Q: What is the target?

A: It is a PTS EIIA type-2 domain-containing protein from unclassified Verrucomicrobiota, possibly just one domain of it. The site is largely helical, with hydrophobic side chains alongside positively charged ones. All structures and outcomes here are computed, not measured.

Q: The target sequence is: MRHRVDVSRIINAALQRDCRLFIRPAWYLFNCHGYRINWITGFVRIIQQISLPSMAIALPDLLNEKQVILRLRSRKSANALREITQLLAQNGKIVNAEGFLEQVLAREHAHPSVVEHGVAFPHARTDLVNEIVLGIGRSRAGIPFGTNGARARLIFVIGVPQQLVNDYLICVGTLARLVKDDAIRSTLLRAETPREFLDALTVETL

The starting 79-residue minibinder is: SKYRKLLAKVLANGLSEESQQKLFEENFEEARDVVVEVMELYSGLGIEKYIEQVKKAKNLDEIGKPIDKVDEQLMKYIQ

Here is the predicted structure of the unmutated complex.
Amino acid sequence: MRHRVDVSRIINAALQRDCRLFIRPAWYLFNCHGYRINWITGFVRIIQQISLPSMAIALPDLLNEKQVILRLRSRKSANALREITQLLAQNGKIVNAEGFLEQVLAREHAHPSVVEHGVAFPHARTDLVNEIVLGIGRSRAGIPFGTNGARARLIFVIGVPQQLVNDYLICVGTLARLVKDDAIRSTLLRAETPREFLDALTVETL
Amino acid sequence: SKYRKLLAKVLANGLSEESQQKLFEENFEEARDVVVEVMELYSGLGIEKYIEQVKKAKNLDEIGKPIDKVDEQLMKYIQ
Repeated sequence: MRHRVDVSRIINAALQRDCRLFIRPAWYLFNCHGYRINWITGFVRIIQQISLPSMAIALPDLLNEKQVILRLRSRKSANALREITQLLAQNGKIVNAEGFLEQVLAREHAHPSVVEHGVAFPHARTDLVNEIVLGIGRSRAGIPFGTNGARARLIFVIGVPQQLVNDYLICVGTLARLVKDDAIRSTLLRAETPREFLDALTVETL
Repeated sequence: SKYRKLLAKVLANGLSEESQQKLFEENFEEARDVVVEVMELYSGLGIEKYIEQVKKAKNLDEIGKPIDKVDEQLMKYIQ
């Protein structure tokens, strides 16, 4: 393992703290200030990003059985988010539960979650967490999230440190790919214990 | 590592627009593969059709157009 600090890694981490800078062509980065840089500069940064070692986030390392509610009592999104947030706080994953919940609710109000296949990923980018935190709630009947008529049966609440937005996107992309599989999603909805639920999320396709 | 030669050329040429555009035009297929590899990290977030568009791209403009759409799509998960 290398012992020296990689300067390119530090630069990419700083760019990730401003999520508007990570995946946009460079000309977007300066448009609001009257500056323009063509997308090629942004492409160079993308190449530099894939040339750096990165730490993969392993889904099993983010979850344990105490982070899952298999039967949400709530019928409204705000109350469901409170249930999941309180579970995380009771298990030491979040210190400031009310502050975290307030930020998730504010983000949900400003930018309602996308609901696909009955799955929602409400989140907050916040310095209230030092690592990615994941809490999961299930409601087999579904809870209205986002736009009218969109019901979420699986709700993944995610706390995201400002510097880890890229890792968050990869994490939520992995979860989204898993739950798009009808068999996996059906197993998650049928699971009778948190262990059974987590096994379905962490067993790679054979 | 398979992109190390391309990265070395990029770093050696600096960041002038003209130098970078010429470099990528001369190394188009490798540049396209890099973009696809990065985009695949986010494939579960509703960008699969844009990945396929980039795979079929014949020039740098045809790479840039789908990337703008990817940015818009990923912002749904960031904002």

With that as the current lead, what do the binder swaps p.Phe24Met and p.Gly46Ala do?

A: Phe24 rests against target Ile40 and Phe43; loop residue Gly46 has no stable contact. Computed binding is about level, so neither swap is kept. Met24 retains only Ile40 in a shifted pose, apparently a tolerable loss.

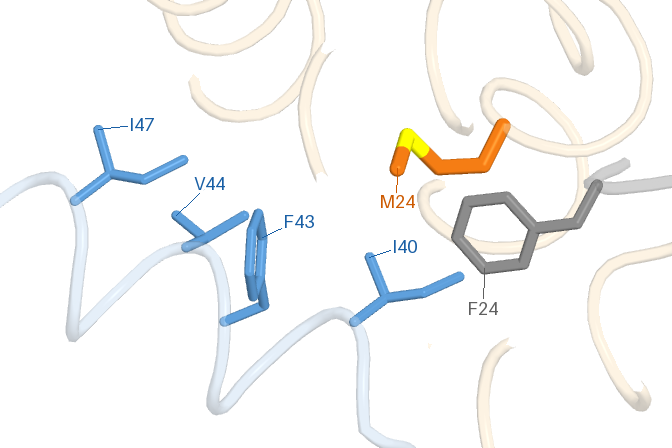
Swap p.Phe24Met near target Ile40 and Phe43, with the old side chain gray, the new orange and target residues blue. In every panel, a dashed line is a polar contact in that particular model; some don't hold up in repeat predictions, and the text doesn't count them.

Q: What about p.Glu48Leu with p.Gly64Tyr?

A: Glu48 forms a salt bridge with target Lys180, and Gly64 grazes target Trp39. Computed binding goes down, and no reliable pose emerges. Either lost charge pairing or added bulk could be responsible.

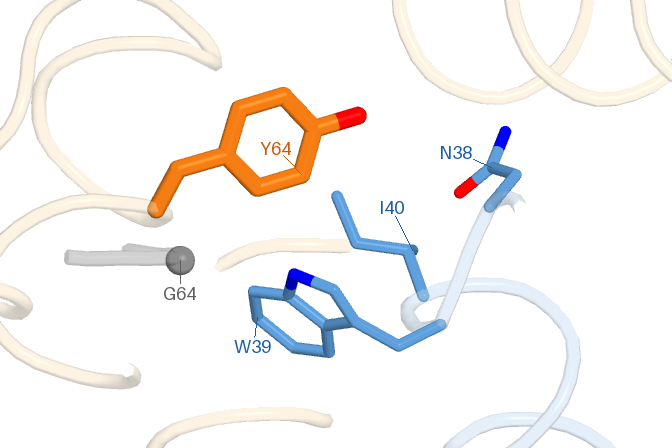
Swap p.Gly64Tyr near target Asn38, Trp39 and Ile40.

Q: And p.Gly44Ile with p.Gly64Ile?

A: Loop residue Gly44 brushes target Gly173, Ala176 and Arg177, while Gly64 borders target Trp39. The modelled interaction gets much weaker, with no dependable pose. One or both positions may lack room for a side chain.

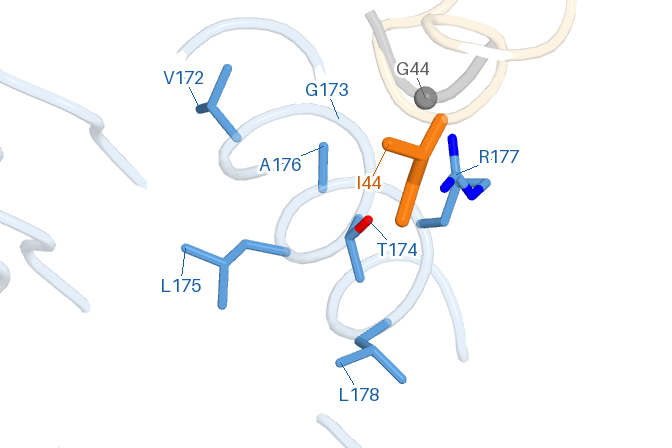
Swap p.Gly44Ile, overlaid on the earlier pose, near target Gly173, Ala176 and Arg177.

Q: How do p.Ile63Leu and p.Asp68Asn fare?

A: In helix 5, Ile63 meets target Trp39 and Asp68 skims target Trp27. Computed binding holds steady, and the current lead stays. The pose shifts and Asn68 makes no lasting contact, but the similarly hydrophobic Leu63 still meets Trp39, which probably suffices.

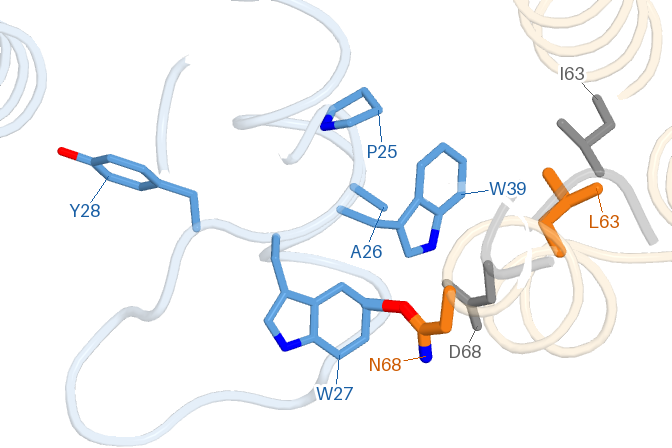
Swaps p.Asp68Asn and p.Ile63Leu near target Trp27 and Trp39.

Q: What follows from p.Phe24Ile and p.Asp71Met?

A: Phe24 covers target Ile40 and Phe43; Asp71 touches target Ile23. The variant scores level with the current lead and is set aside. In a shifted pose, Ile24 only grazes target Thr41 while Met71 reaches Phe43, so losses and gains may cancel.

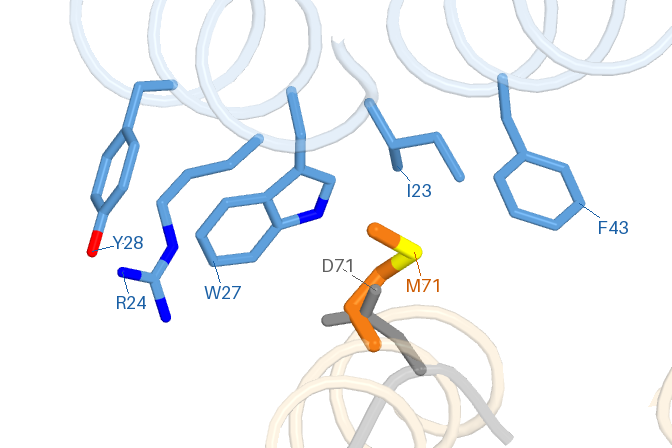
Swap p.Asp71Met near target Ile23, Trp27 and Phe43.

Q: And the trial of p.Gly46Trp with p.Ile78Asp?

A: Gly46 has no regular partner. Ile78 nestles against target Arg125, Val165 and Leu169, with backbone hydrogen bonds to His123 and Arg125. The modelled interface deteriorates, leaving the pose uncertain. A charge beside hydrophobic residues is plausibly costly, though the tryptophan could also contribute.

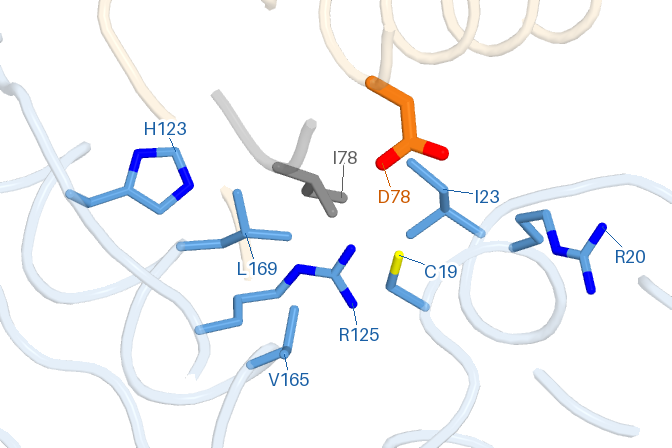
Swap p.Ile78Asp, overlaid on the earlier pose, near target Arg125, Val165 and Leu169.

Q: What do p.Val34Lys and p.Asp71Gln do?

A: Val34, in helix 3, contacts target Ile50, and Asp71 target Ile23. Computed binding hardly moves, so neither is kept. As the pose adjusts, Lys34 lies against target Ile47 and Gln71 hydrogen-bonds to the backbone of target Trp27, perhaps an even trade.

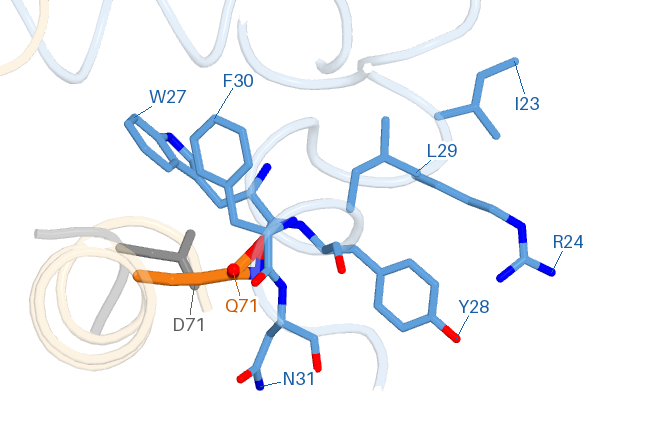
Swap p.Asp71Gln near target Ile23 and Trp27.

Q: How about p.Gly44Lys with p.Asp71Val?

A: Gly44 lightly touches the target helix around Gly173, and Asp71 meets target Ile23. This variant scores far below the current lead and cannot be placed reliably. Both trials replacing Gly44 suggest the loop needs glycine's smallness or flexibility, although neither isolates it.

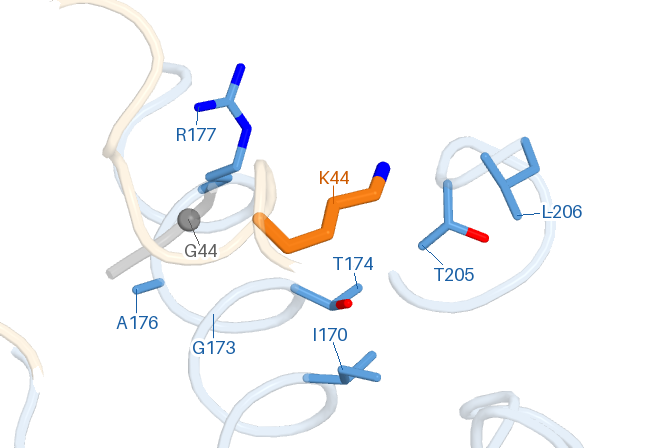
Swap p.Gly44Lys near target Gly173, Ala176 and Arg177.

Q: What does p.Tyr3Ser do alone?

A: Tyr3, in helix 1, leans on target Ile50. The swap is predicted to boost binding and enters the current lead. Ser3 has no stable contact, but binder Leu11 now reaches target Ile47, and binder Glu17 target Thr41. Removing the ring may let the binder settle differently.

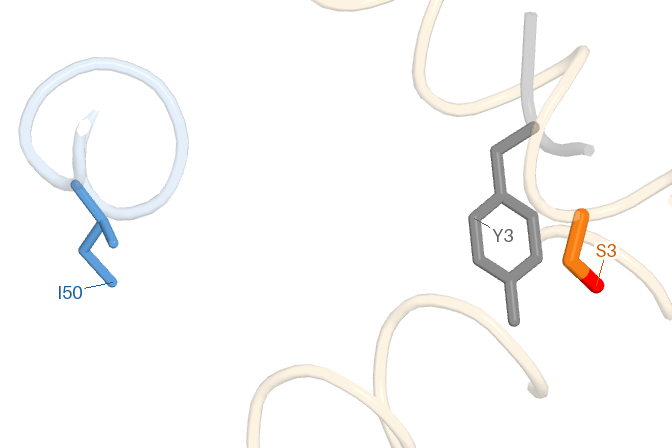
Swap p.Tyr3Ser near target Ile50.

Q: From there, what about p.Leu41Glu and p.Tyr42Arg?

A: In helix 3, Leu41 touches target Met55 and Ile170, with a backbone hydrogen bond to Arg177. Tyr42 contacts target Leu169 and Ile170 and hydrogen-bonds to Asn166. Computed binding goes down. Both new residues still reach Ile170, but the Met55 contact and Asn166 bond disappear. Charges probably suit this hydrophobic patch poorly.

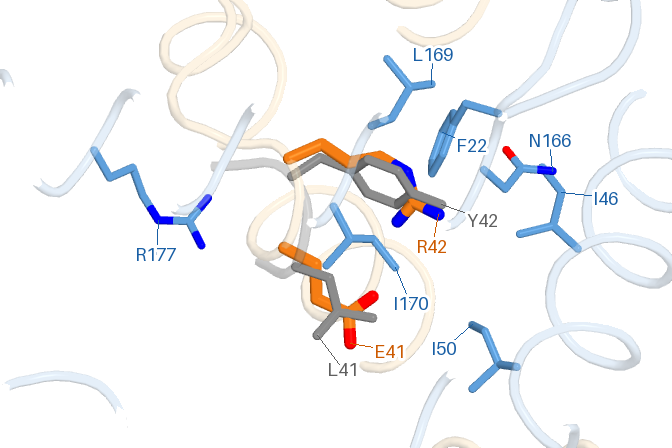
Swaps p.Tyr42Arg and p.Leu41Glu near target Asn166, Leu169 and Ile170.

Q: And p.Met39Leu with p.Ile78Val?

A: Met39 has no steady partner; Ile78 sits against target Arg125, Val165 and Leu169. The modelled interface improves, and both swaps carry forward. Leu39 reaches target Phe30, while Val78 keeps the old contacts and adds target Trp27. Better hydrophobic fit from either could explain it.

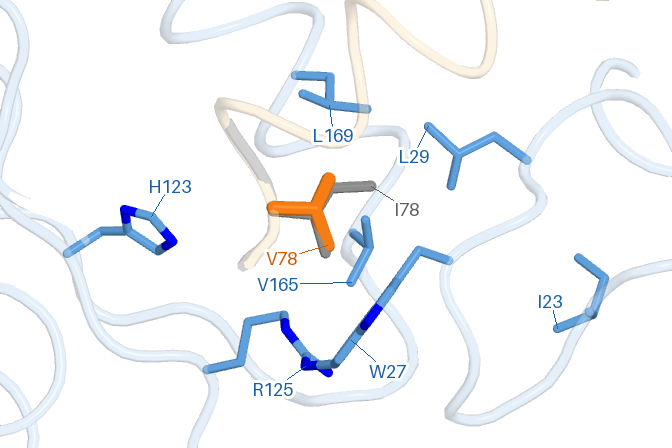
Swap p.Ile78Val near target Trp27, Arg125, Val165 and Leu169.

Q: What happens with p.Leu7Lys and p.Tyr42Ile?

A: Leu7 contacts target Ile47, and Tyr42 now spans target Phe30, Leu169 and Ile170. The pair is predicted to diminish binding. Lys7 loses its contact and Ile42 keeps only Ile170, so reduced hydrophobic coverage is a likely cause.

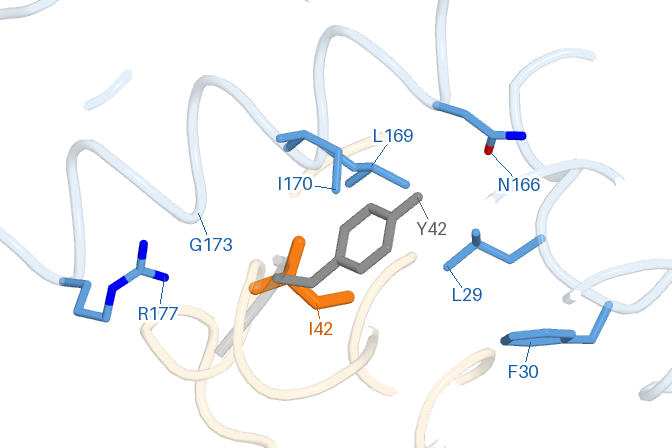
Swap p.Tyr42Ile near target Phe30, Leu169 and Ile170.

Q: How do p.Ile67Tyr and p.Glu72Pro fare?

A: In helix 5, Ile67 touches target Phe30 and Trp39, while Glu72 has no lasting contact. The modelled interaction gets stronger, and both are kept. In a shifted pose, Tyr67 meets target Trp27, Trp39 and Phe43. Aromatic packing may help, though Pro72, without a steady contact here, could reshape the helix.

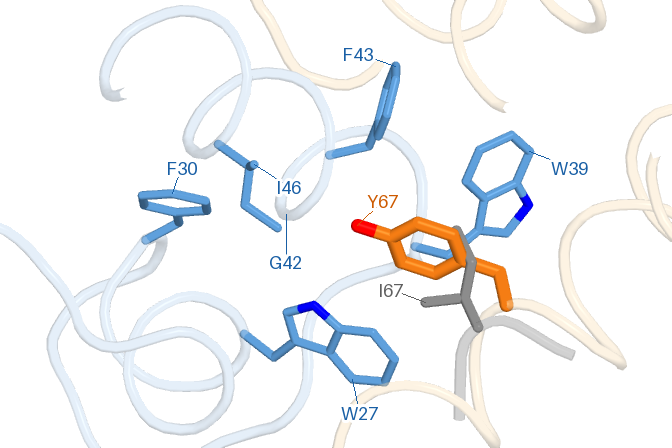
Swap p.Ile67Tyr near target Trp27, Trp39 and Phe43.

Q: What about p.Val34Met with p.Tyr77Ala?

A: Val34 now rests on target Phe43, and Tyr77 makes a backbone hydrogen bond to target Tyr168. The variant scores below the current lead. Both contacts survive and Met34 adds target Ile47, so these positions offer no clear explanation. Contacts lost by binder Val10 and Asp71 may matter.

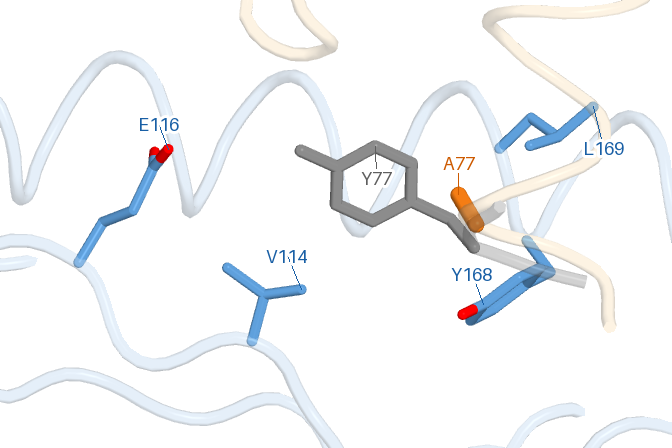
Swap p.Tyr77Ala near target Val114 and Tyr168.

Q: And p.Asp71Gly with p.Lys76Gln?

A: Asp71 now touches target Ile23, Arg24 and Trp27, hydrogen-bonding to Arg24's backbone; Lys76 has no stable partner. Computed binding goes up, and both join the current lead. Gly71 just brushes target Trp27, and Gln76 target Arg107. Binder Tyr42 and Val70 gain contact with Trp27, perhaps because glycine makes room, though neither swap is isolated.

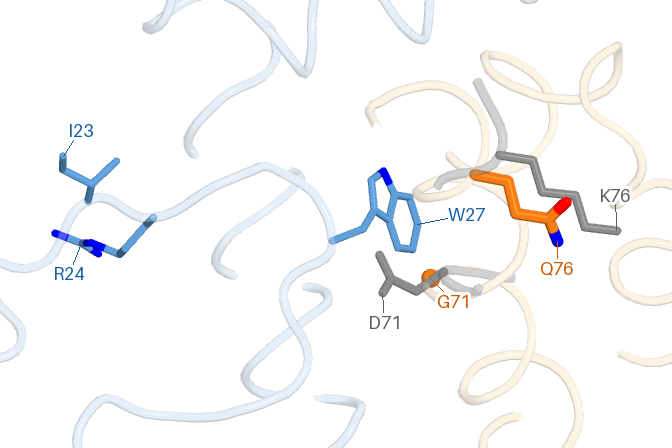
Swaps p.Asp71Gly and p.Lys76Gln, shown with target Ile23, Arg24 and Trp27.

Q: What do p.Gln20Trp and p.Tyr42Trp do?

A: Gln20, in helix 2, hydrogen-bonds to target Thr41 and touches Val44. Tyr42 contacts target Trp27, Leu169 and Ile170 and hydrogen-bonds to Asn166. The modelled interface deteriorates sharply. Trp20 keeps its neighbours, but both hydrogen bonds vanish and Trp42 retains only Trp27, suggesting the larger ring fits poorly.

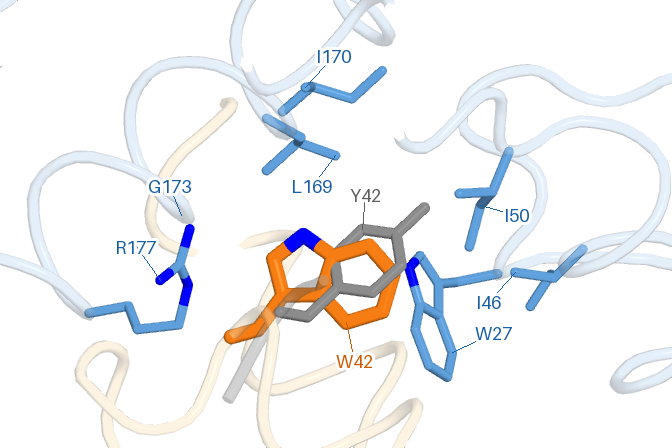
Swap p.Tyr42Trp near target Trp27, Leu169 and Ile170.

Q: Which design ranks highest overall?

A: The one carrying p.Tyr3Ser, p.Met39Leu, p.Ile67Tyr, p.Asp71Gly, p.Glu72Pro, p.Lys76Gln and p.Ile78Val. It scores far above the start, with a confidently predicted interface.

Its sequence is: SKSRKLLAKVLANGLSEESQQKLFEENFEEARDVVVEVLELYSGLGIEKYIEQVKKAKNLDEIGKPYDKVGPQLMQYVQ

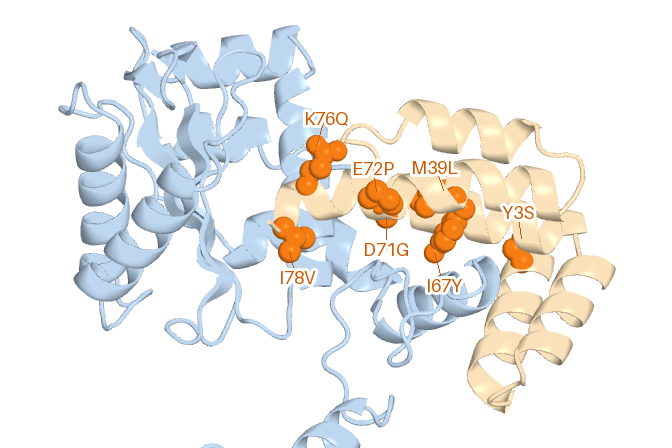
The whole final complex, with the target pale blue, the binder pale orange and side chains differing from the start as orange spheres.

Q: What does this target want from a binder?

A: The predictions favor hydrophobic coverage of two patches. Binder Leu7, Leu11, Phe24, Val35, Val38 and the aromatic Tyr67 cover the face formed by target Trp39, Phe43 and Ile47. Binder Leu41, Tyr42, Leu45 and Val78 cover the area around target Leu169 and Ile170, with tyrosine preferred at 42 and a compact nonpolar side chain at 78. Polar links complete the interface, from binder Gln20, Ser43 and Glu48 to target Thr41, Arg177 and Lys180, respectively.

They also favor glycine at binder position 44 and a small residue at 3, while 24 and 71 tolerate several side chains. They disfavor variants with bulk at 44 or 64, charge at 7, 41, 42 or 78, or no acid at 48. Most of these preferences come from paired swaps, so each position's share remains an inference.